Reading a nanobody interface on RNase P component 4

The surface of RNase P component 4 considered here is a patchwork of helices, short strands and loops. It mixes hydrophobic and aromatic side chains with charged ones, most of them positive. The binder was a nanobody, a single antibody domain with three variable loops, CDR1, CDR2 and CDR3. All structures and binding effects below were predicted by a model, and experiments might show something different.

Target sequence: MPERSRNKPEWQIRIAKERIDILFSEAVKTKDTHLRKRYMRLAKKIGMRYNVRLGEKKRLFCSHCFHYFGAEAKRRLKNGKIVIACPGCKRIARQVYK

Starting nanobody: QVQLVESGGGLVQAGGSLRLSCTASGRTSSIKFMAWFRQAPGKERDRVSAILTLFDDTWYHDSVKGRFTISRDNAKNTVYLQMNSLKPEDTAVYYCAAKRSLYVDDEEDYDYWGQGTQVTVSS

Predicted complex (target, then binder):
Amino acid sequence: MPERSRNKPEWQIRIAKERIDILFSEAVKTKDTHLRKRYMRLAKKIGMRYNVRLGEKKRLFCSHCFHYFGAEAKRRLKNGKIVIACPGCKRIARQVYK
Amino acid sequence: QVQLVESGGGLVQAGGSLRLSCTASGRTSSIKFMAWFRQAPGKERDRVSAILTLFDDTWYHDSVKGRFTISRDNAKNTVYLQMNSLKPEDTAVYYCAAKRSLYVDDEEDYDYWGQGTQVTVSS
């Protein structure tokens, strides 16, 4: 059997996608940095559990500490990559330029 | 192949309000970030406000925080800049700009630009 037969039912995947979008929308609404991190961590957990790719949403948080990168984040283009100094953990995030 | 058209500029007394509009046409689904810039005579162009089209997260330059509000209407492919409590220092040509990626730092990174709309604030 192809491994695709182990995928979650379509209705569960659709609900997972909706929940992920809600978490990002709520992160935009709150100013609580700790709560924003919890939302990003939960969104990634849901995506992993239901095999739902985050896609471009991955660009909106730190992969190490889950700090949310809003519109205010300083993003610089360097050598074909987007470079962000994470305000939360101080690590340098590098994202492929598209 | 995105065209941006600004409107809503004009002459206004200090303390007054204006609303600028920027309507995008063409392949608008590729736009990930939109911004308003302004350029006063003899000065460099500065970014005033920006909006991520994904979840409408917003950014404001410190000189306009609390006075200007950026918003978006998805159905109309239009971004607005509501400018309240205008000051003579806000006098400038205002430009709408858009880019196809989520990165933003310098104005040279924007893919598409409007022609600009004049805002004049008299004392």

Residues are numbered sequentially along each chain, without an antibody numbering scheme. Each mutant was made from the best design so far and compared with it. The starting design had no reliably modelled position on the target, so its residues had no known partners.

The first mutant, V104D, replaced a small hydrophobic side chain in CDR3 with an acid. Predicted affinity decreased. Neither version had a dependable pose, so no contact could explain the difference.

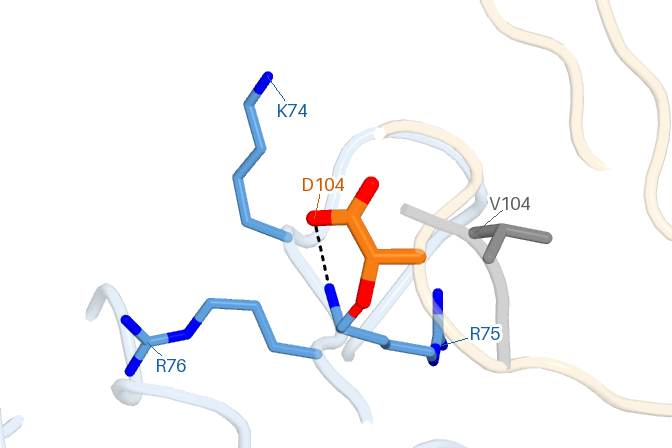
V104D beside target Lys74, Arg75 and Arg76, with the old side chain in gray, the new one in orange and target residues in blue. In every panel, a dashed line is a polar contact in that particular model; a bond that most other predictions lack is treated as absent in the text.

D56G removed the side chain of Asp56 in CDR2. This was predicted to diminish binding. Glycine generally loosens a loop, but with the pose still uncertain, the cause here was unknown.

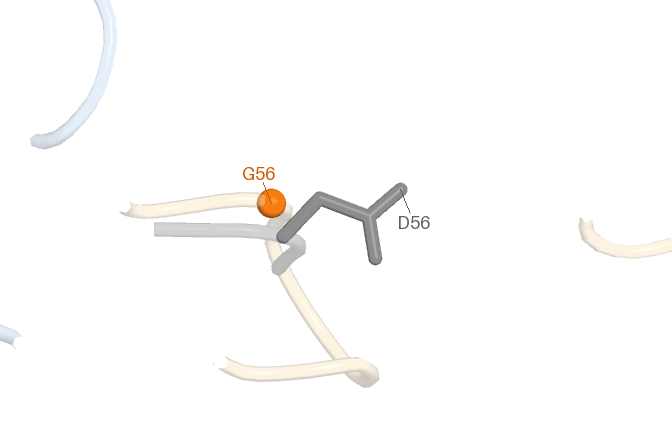
D56G, with no target residue close enough to be drawn.

L54F exchanged a CDR2 leucine for a larger, aromatic side chain. The change was predicted to be deleterious. The extra hydrophobic surface did not give the nanobody a well-defined site.

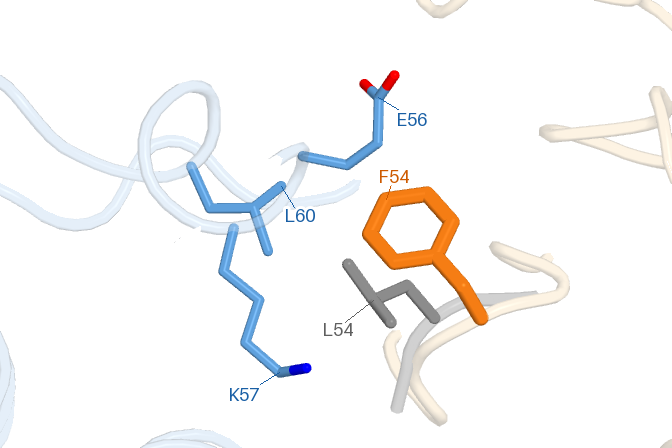
L54F with target Glu56, Lys57 and Leu60.

D57P put proline, which restricts the backbone and lacks an amide hydrogen, in place of Asp57 in CDR2. Predicted affinity fell, and the placement of the nanobody remained unresolved.

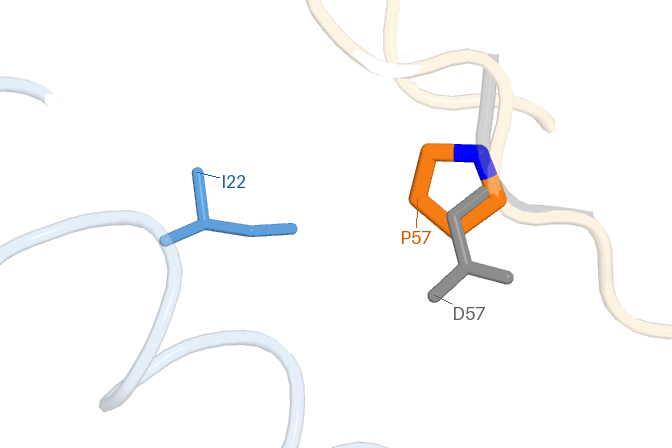
D57P near target Ile22, with the old binder laid onto the new pose.

W59Y traded the tryptophan at the end of CDR2 for a smaller aromatic residue. It was predicted to diminish binding, although there were no trustworthy contacts to say why.

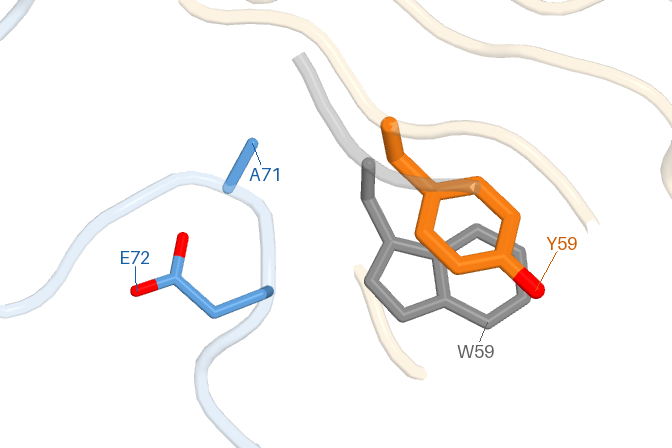
W59Y with target Ala71 and Glu72.

Y103W enlarged an aromatic side chain in CDR3 and removed its hydroxyl group. The effect was predicted to be deleterious. As with its parent, the mutant could not be placed with confidence.

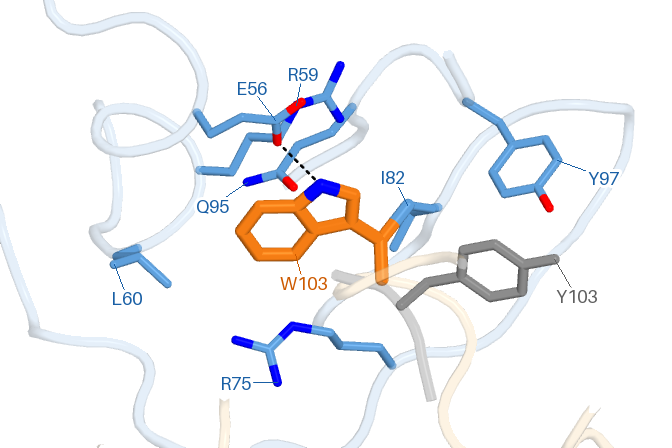
Y103W among target Glu56, Arg59, Leu60, Arg75, Ile82, Gln95 and Tyr97.

F55W enlarged another aromatic side chain, this one in CDR2. Predicted affinity decreased, and no convincing interface emerged.

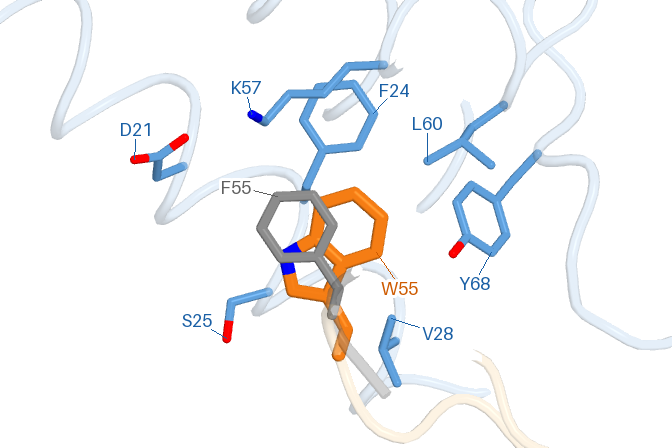
F55W among target Asp21, Phe24, Ser25, Val28, Lys57, Leu60 and Tyr68.

W59H returned to binder Trp59 with a smaller, more polar ring. This was predicted to weaken binding. Both smaller rings had thus fared worse than tryptophan, though neither came with a pose firm enough to interpret.

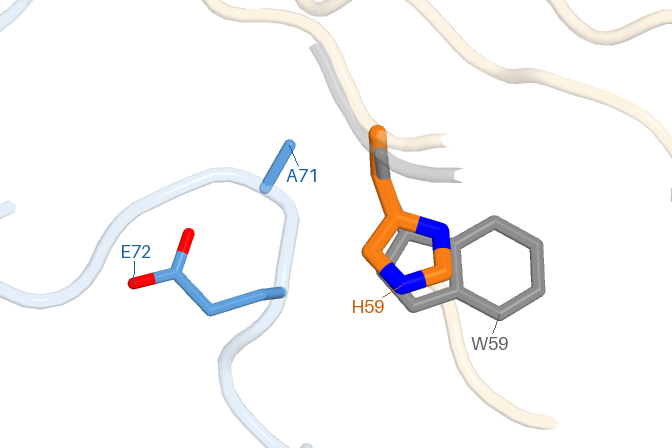
W59H with target Ala71 and Glu72.

D57M replaced the short acid at binder position 57 with a flexible, nonpolar chain. It was predicted to be deleterious, and the binding site stayed in doubt.

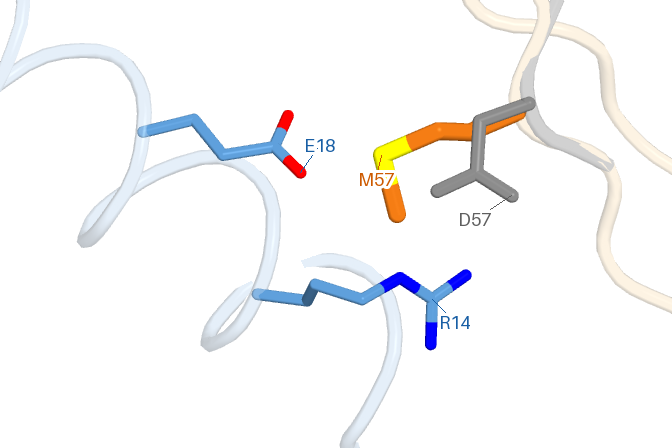
D57M near target Arg14 and Glu18, with the old binder laid onto the new pose.

D57Y tried a large aromatic side chain at the same position. Predicted affinity went down, again without a credible pose to account for it.

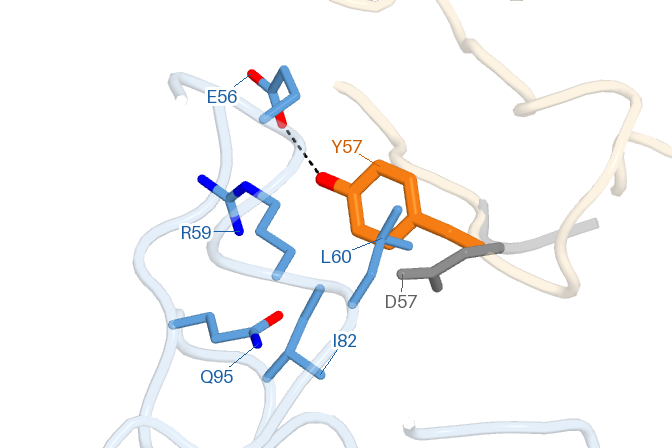
D57Y near target Glu56, Arg59, Leu60, Ile82 and Gln95, with the old binder laid onto the new pose.

D105G took an acidic side chain out of CDR3. The change was predicted to diminish binding. Losing negative charge might be unhelpful against so basic a target, but the pose was too uncertain to support that idea.

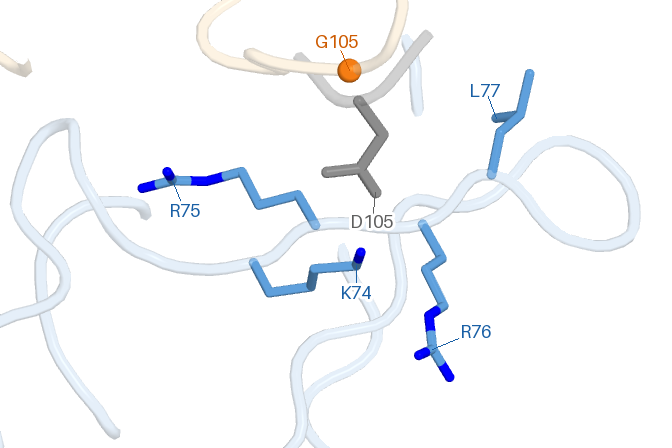
D105G with target Lys74, Arg75, Arg76 and Leu77.

L52R replaced Leu52 in CDR2 with a long, positively charged side chain. Predicted affinity increased greatly, and this mutant became the best design so far. The nanobody now had a well-defined pose, in which Arg52 lay against target Leu60 and formed hydrogen bonds to the backbone of target Phe69 and Gly70. Arginine can rest its aliphatic stem on a hydrophobic residue while its tip donates hydrogen bonds to backbone carbonyls, and leucine can do only the former. That polar anchor probably fixed the pose, despite adding positive charge near a basic protein.

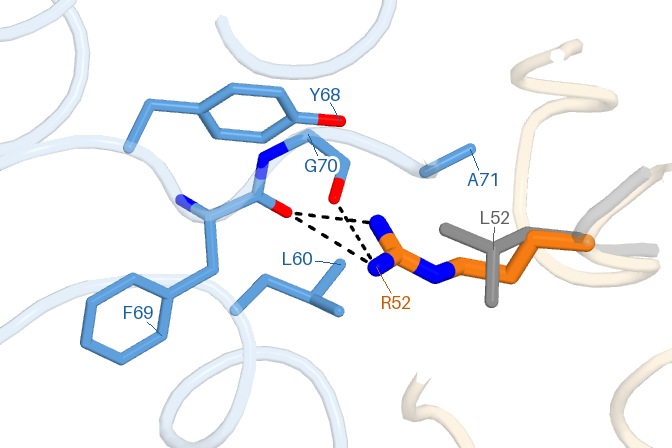
L52R with target Leu60, Tyr68, Phe69, Gly70 and Ala71.

With Arg52 carried forward, Y103K altered a tyrosine that contacted target Arg59, Arg75, Ile82, Ile84 and Gln95 and formed a hydrogen bond to Gln95. The change was predicted to be strongly deleterious. The defined pose was lost. Lysine probably could not replace the flat ring against the isoleucines, and it would bring positive charge close to the arginines. The earlier result with tryptophan, though from an uncertain pose, suggested that not every aromatic ring would serve.

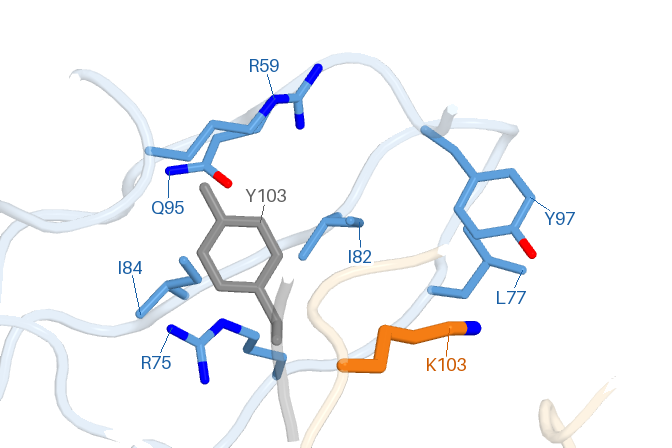
Y103K among target Arg59, Arg75, Leu77, Ile82, Ile84, Gln95 and Tyr97.

D57L changed an aspartate that now sat against target Val28 and Ala71, with hydrogen bonds to Tyr68 and the Ala71 backbone. Predicted affinity dropped sharply. The model could no longer place the nanobody reliably. Leucine cannot make those side-chain hydrogen bonds, so a short polar acceptor probably mattered more here than hydrophobic packing. The results for proline, methionine and tyrosine were consistent with that reading.

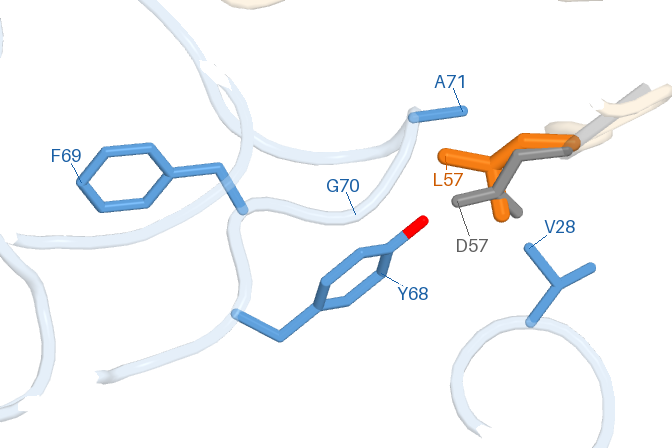
D57L with target Val28, Tyr68, Phe69, Gly70 and Ala71, with the mutant laid onto the earlier design's pose.

F33N put a small polar residue in place of Phe33 in CDR1, whose only target partner was Ala71. This was predicted to diminish binding severely. The pose became uncertain, a larger effect than that modest contact could readily explain. The ring may also have supported the neighboring binder loops.

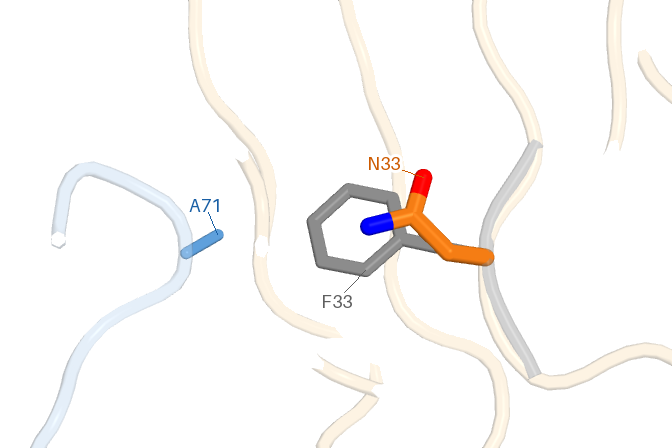
F33N beside target Ala71, with the mutant laid onto the earlier design's pose.

F55D introduced an acid in place of Phe55, whose ring touched target Asp21, Phe24, Lys57 and Leu60. The change was predicted to be beneficial, and it was kept in the best design so far. Asp55 nestled against target Val28 and Leu60 and formed a hydrogen bond to Tyr68. Nearby, binder Asp57 gave up its own bond to Tyr68, Trp59 lost contact with target Ala71, and Arg52 gained contact with target Gly70. A small polar group may have let CDR2 settle more comfortably, which would also fit the poorer result with bulky tryptophan. The bond to Tyr68 had only changed hands, however, so it did not explain the gain by itself.

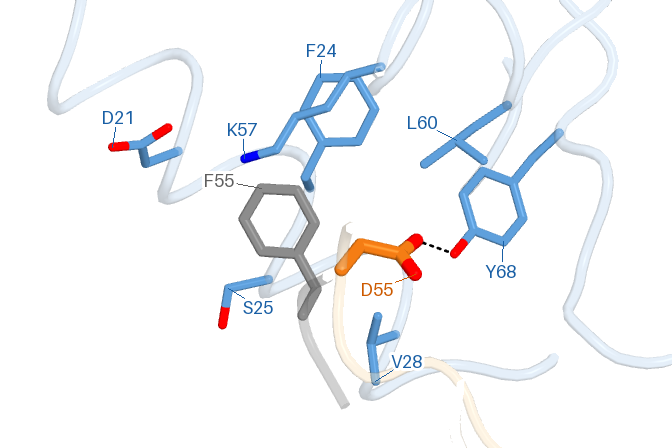
F55D among target Asp21, Phe24, Ser25, Val28, Lys57, Leu60 and Tyr68.

D105E, made on the L52R/F55D design, lengthened a CDR3 acid that had no persistent contact with the target. It was predicted to boost binding, and the mutant became the best design so far. Glu105 had no lasting partner either, and binder Phe33 lost its contact with target Ala71. The contacts therefore did not explain the improvement. An effect on loop shape was possible, and unlike the earlier glycine, glutamate preserved the negative charge.

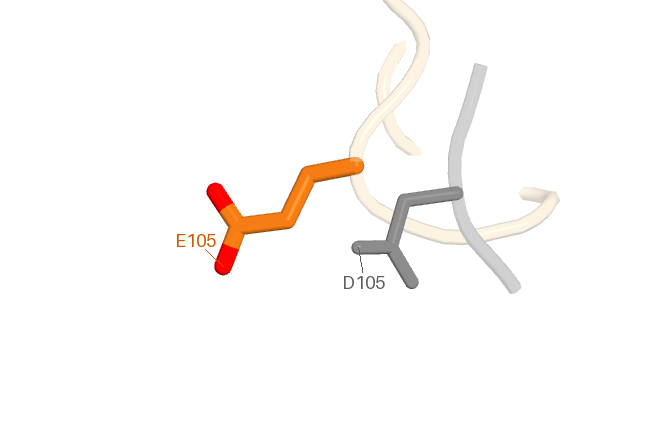
D105E, with no target residue near enough to be drawn.

L102I substituted an isomer for Leu102 in CDR3, which lay against target Arg59 and Arg75 and made a backbone-to-backbone hydrogen bond with Lys98. Predicted affinity decreased greatly. Ile102 only grazed target Leu60 and Arg75, and the backbone bond was gone. Its neighbors pulled away too, with binder Ser101 losing contact with target Tyr97 and Lys98, and binder Tyr103 with Tyr97. Isoleucine branches at the beta carbon, next to the backbone, and this probably disturbed the fit of the loop against the end of the target chain.

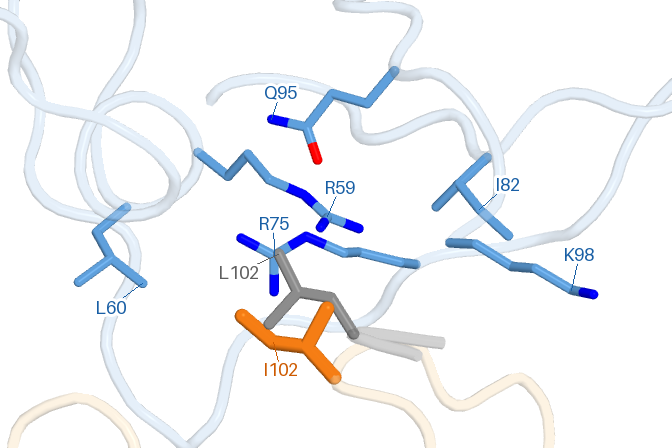
L102I with target Arg59, Leu60, Arg75, Ile82, Gln95 and Lys98.

L102V placed a shorter hydrophobic residue at the same site, where leucine met target Arg59, Arg75 and the Lys98 backbone. It was predicted to be highly deleterious. No dependable pose remained. Valine is also beta-branched, so both results suggested that this position needed the shape of leucine as well as its hydrophobicity.

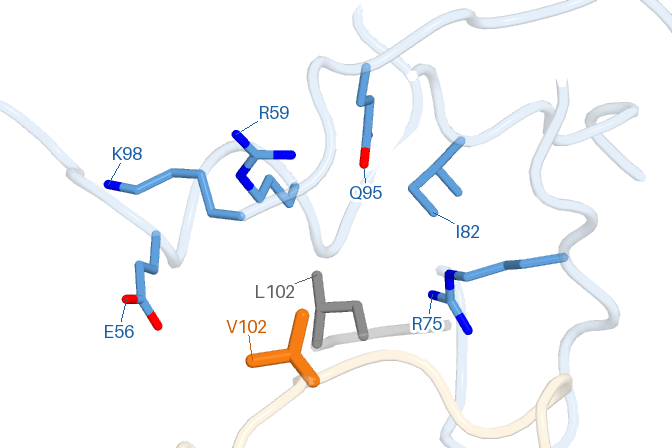
L102V with target Glu56, Arg59, Arg75, Ile82, Gln95 and Lys98.

The best design overall was L52R/F55D/D105E. It had a confidently modelled interface, and its predicted binding was far better than that of the starting nanobody.

Final nanobody: QVQLVESGGGLVQAGGSLRLSCTASGRTSSIKFMAWFRQAPGKERDRVSAIRTLDDDTWYHDSVKGRFTISRDNAKNTVYLQMNSLKPEDTAVYYCAAKRSLYVEDEEDYDYWGQGTQVTVSS

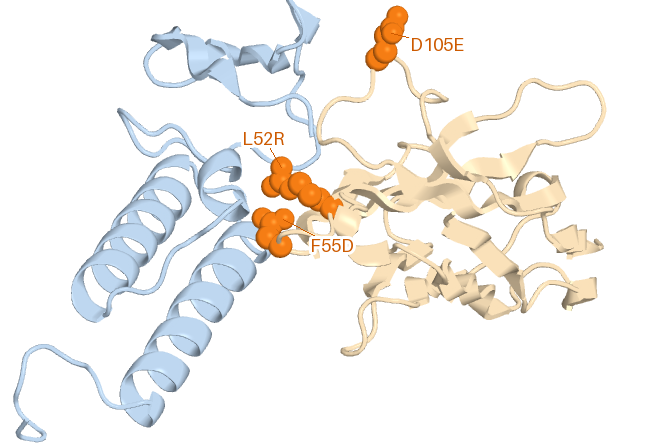
The whole final complex, with the target in pale blue, the binder in pale orange and the side chains that differ from the start as orange spheres.

On this target, the predictions favored a CDR2 that combined hydrogen bonds with close packing. Arginine at binder position 52 gave the largest gain, and in the final model it bonded to target Tyr68 and the backbone of Phe69 and Gly70. Short acids were preferred at 55 and 57, where Asp55 bonded to target Tyr68 amid Phe24, Val28 and Leu60, and Asp57 to the Ala71 backbone. Binder Leu54 rested on target Glu56 and Leu60, and Trp59 on Glu72. In CDR1, the predictions favored keeping Phe33, while Lys32 formed a salt bridge with target Glu56 whose contribution was never tested.

In CDR3, the predictions favored leucine at 102, which, together with Ser101, held the target's terminal Tyr97 and Lys98. They favored tyrosine at 103, finally lodged among target Arg75, Arg76, Leu77, Ile82 and Tyr97, and glutamate at 105, for reasons that stayed unclear. They argued most strongly against beta-branching at 102, lysine at 103, leucine at 57 and asparagine at 33, and more tentatively against enlarging the side chains at 54, 55 and 103.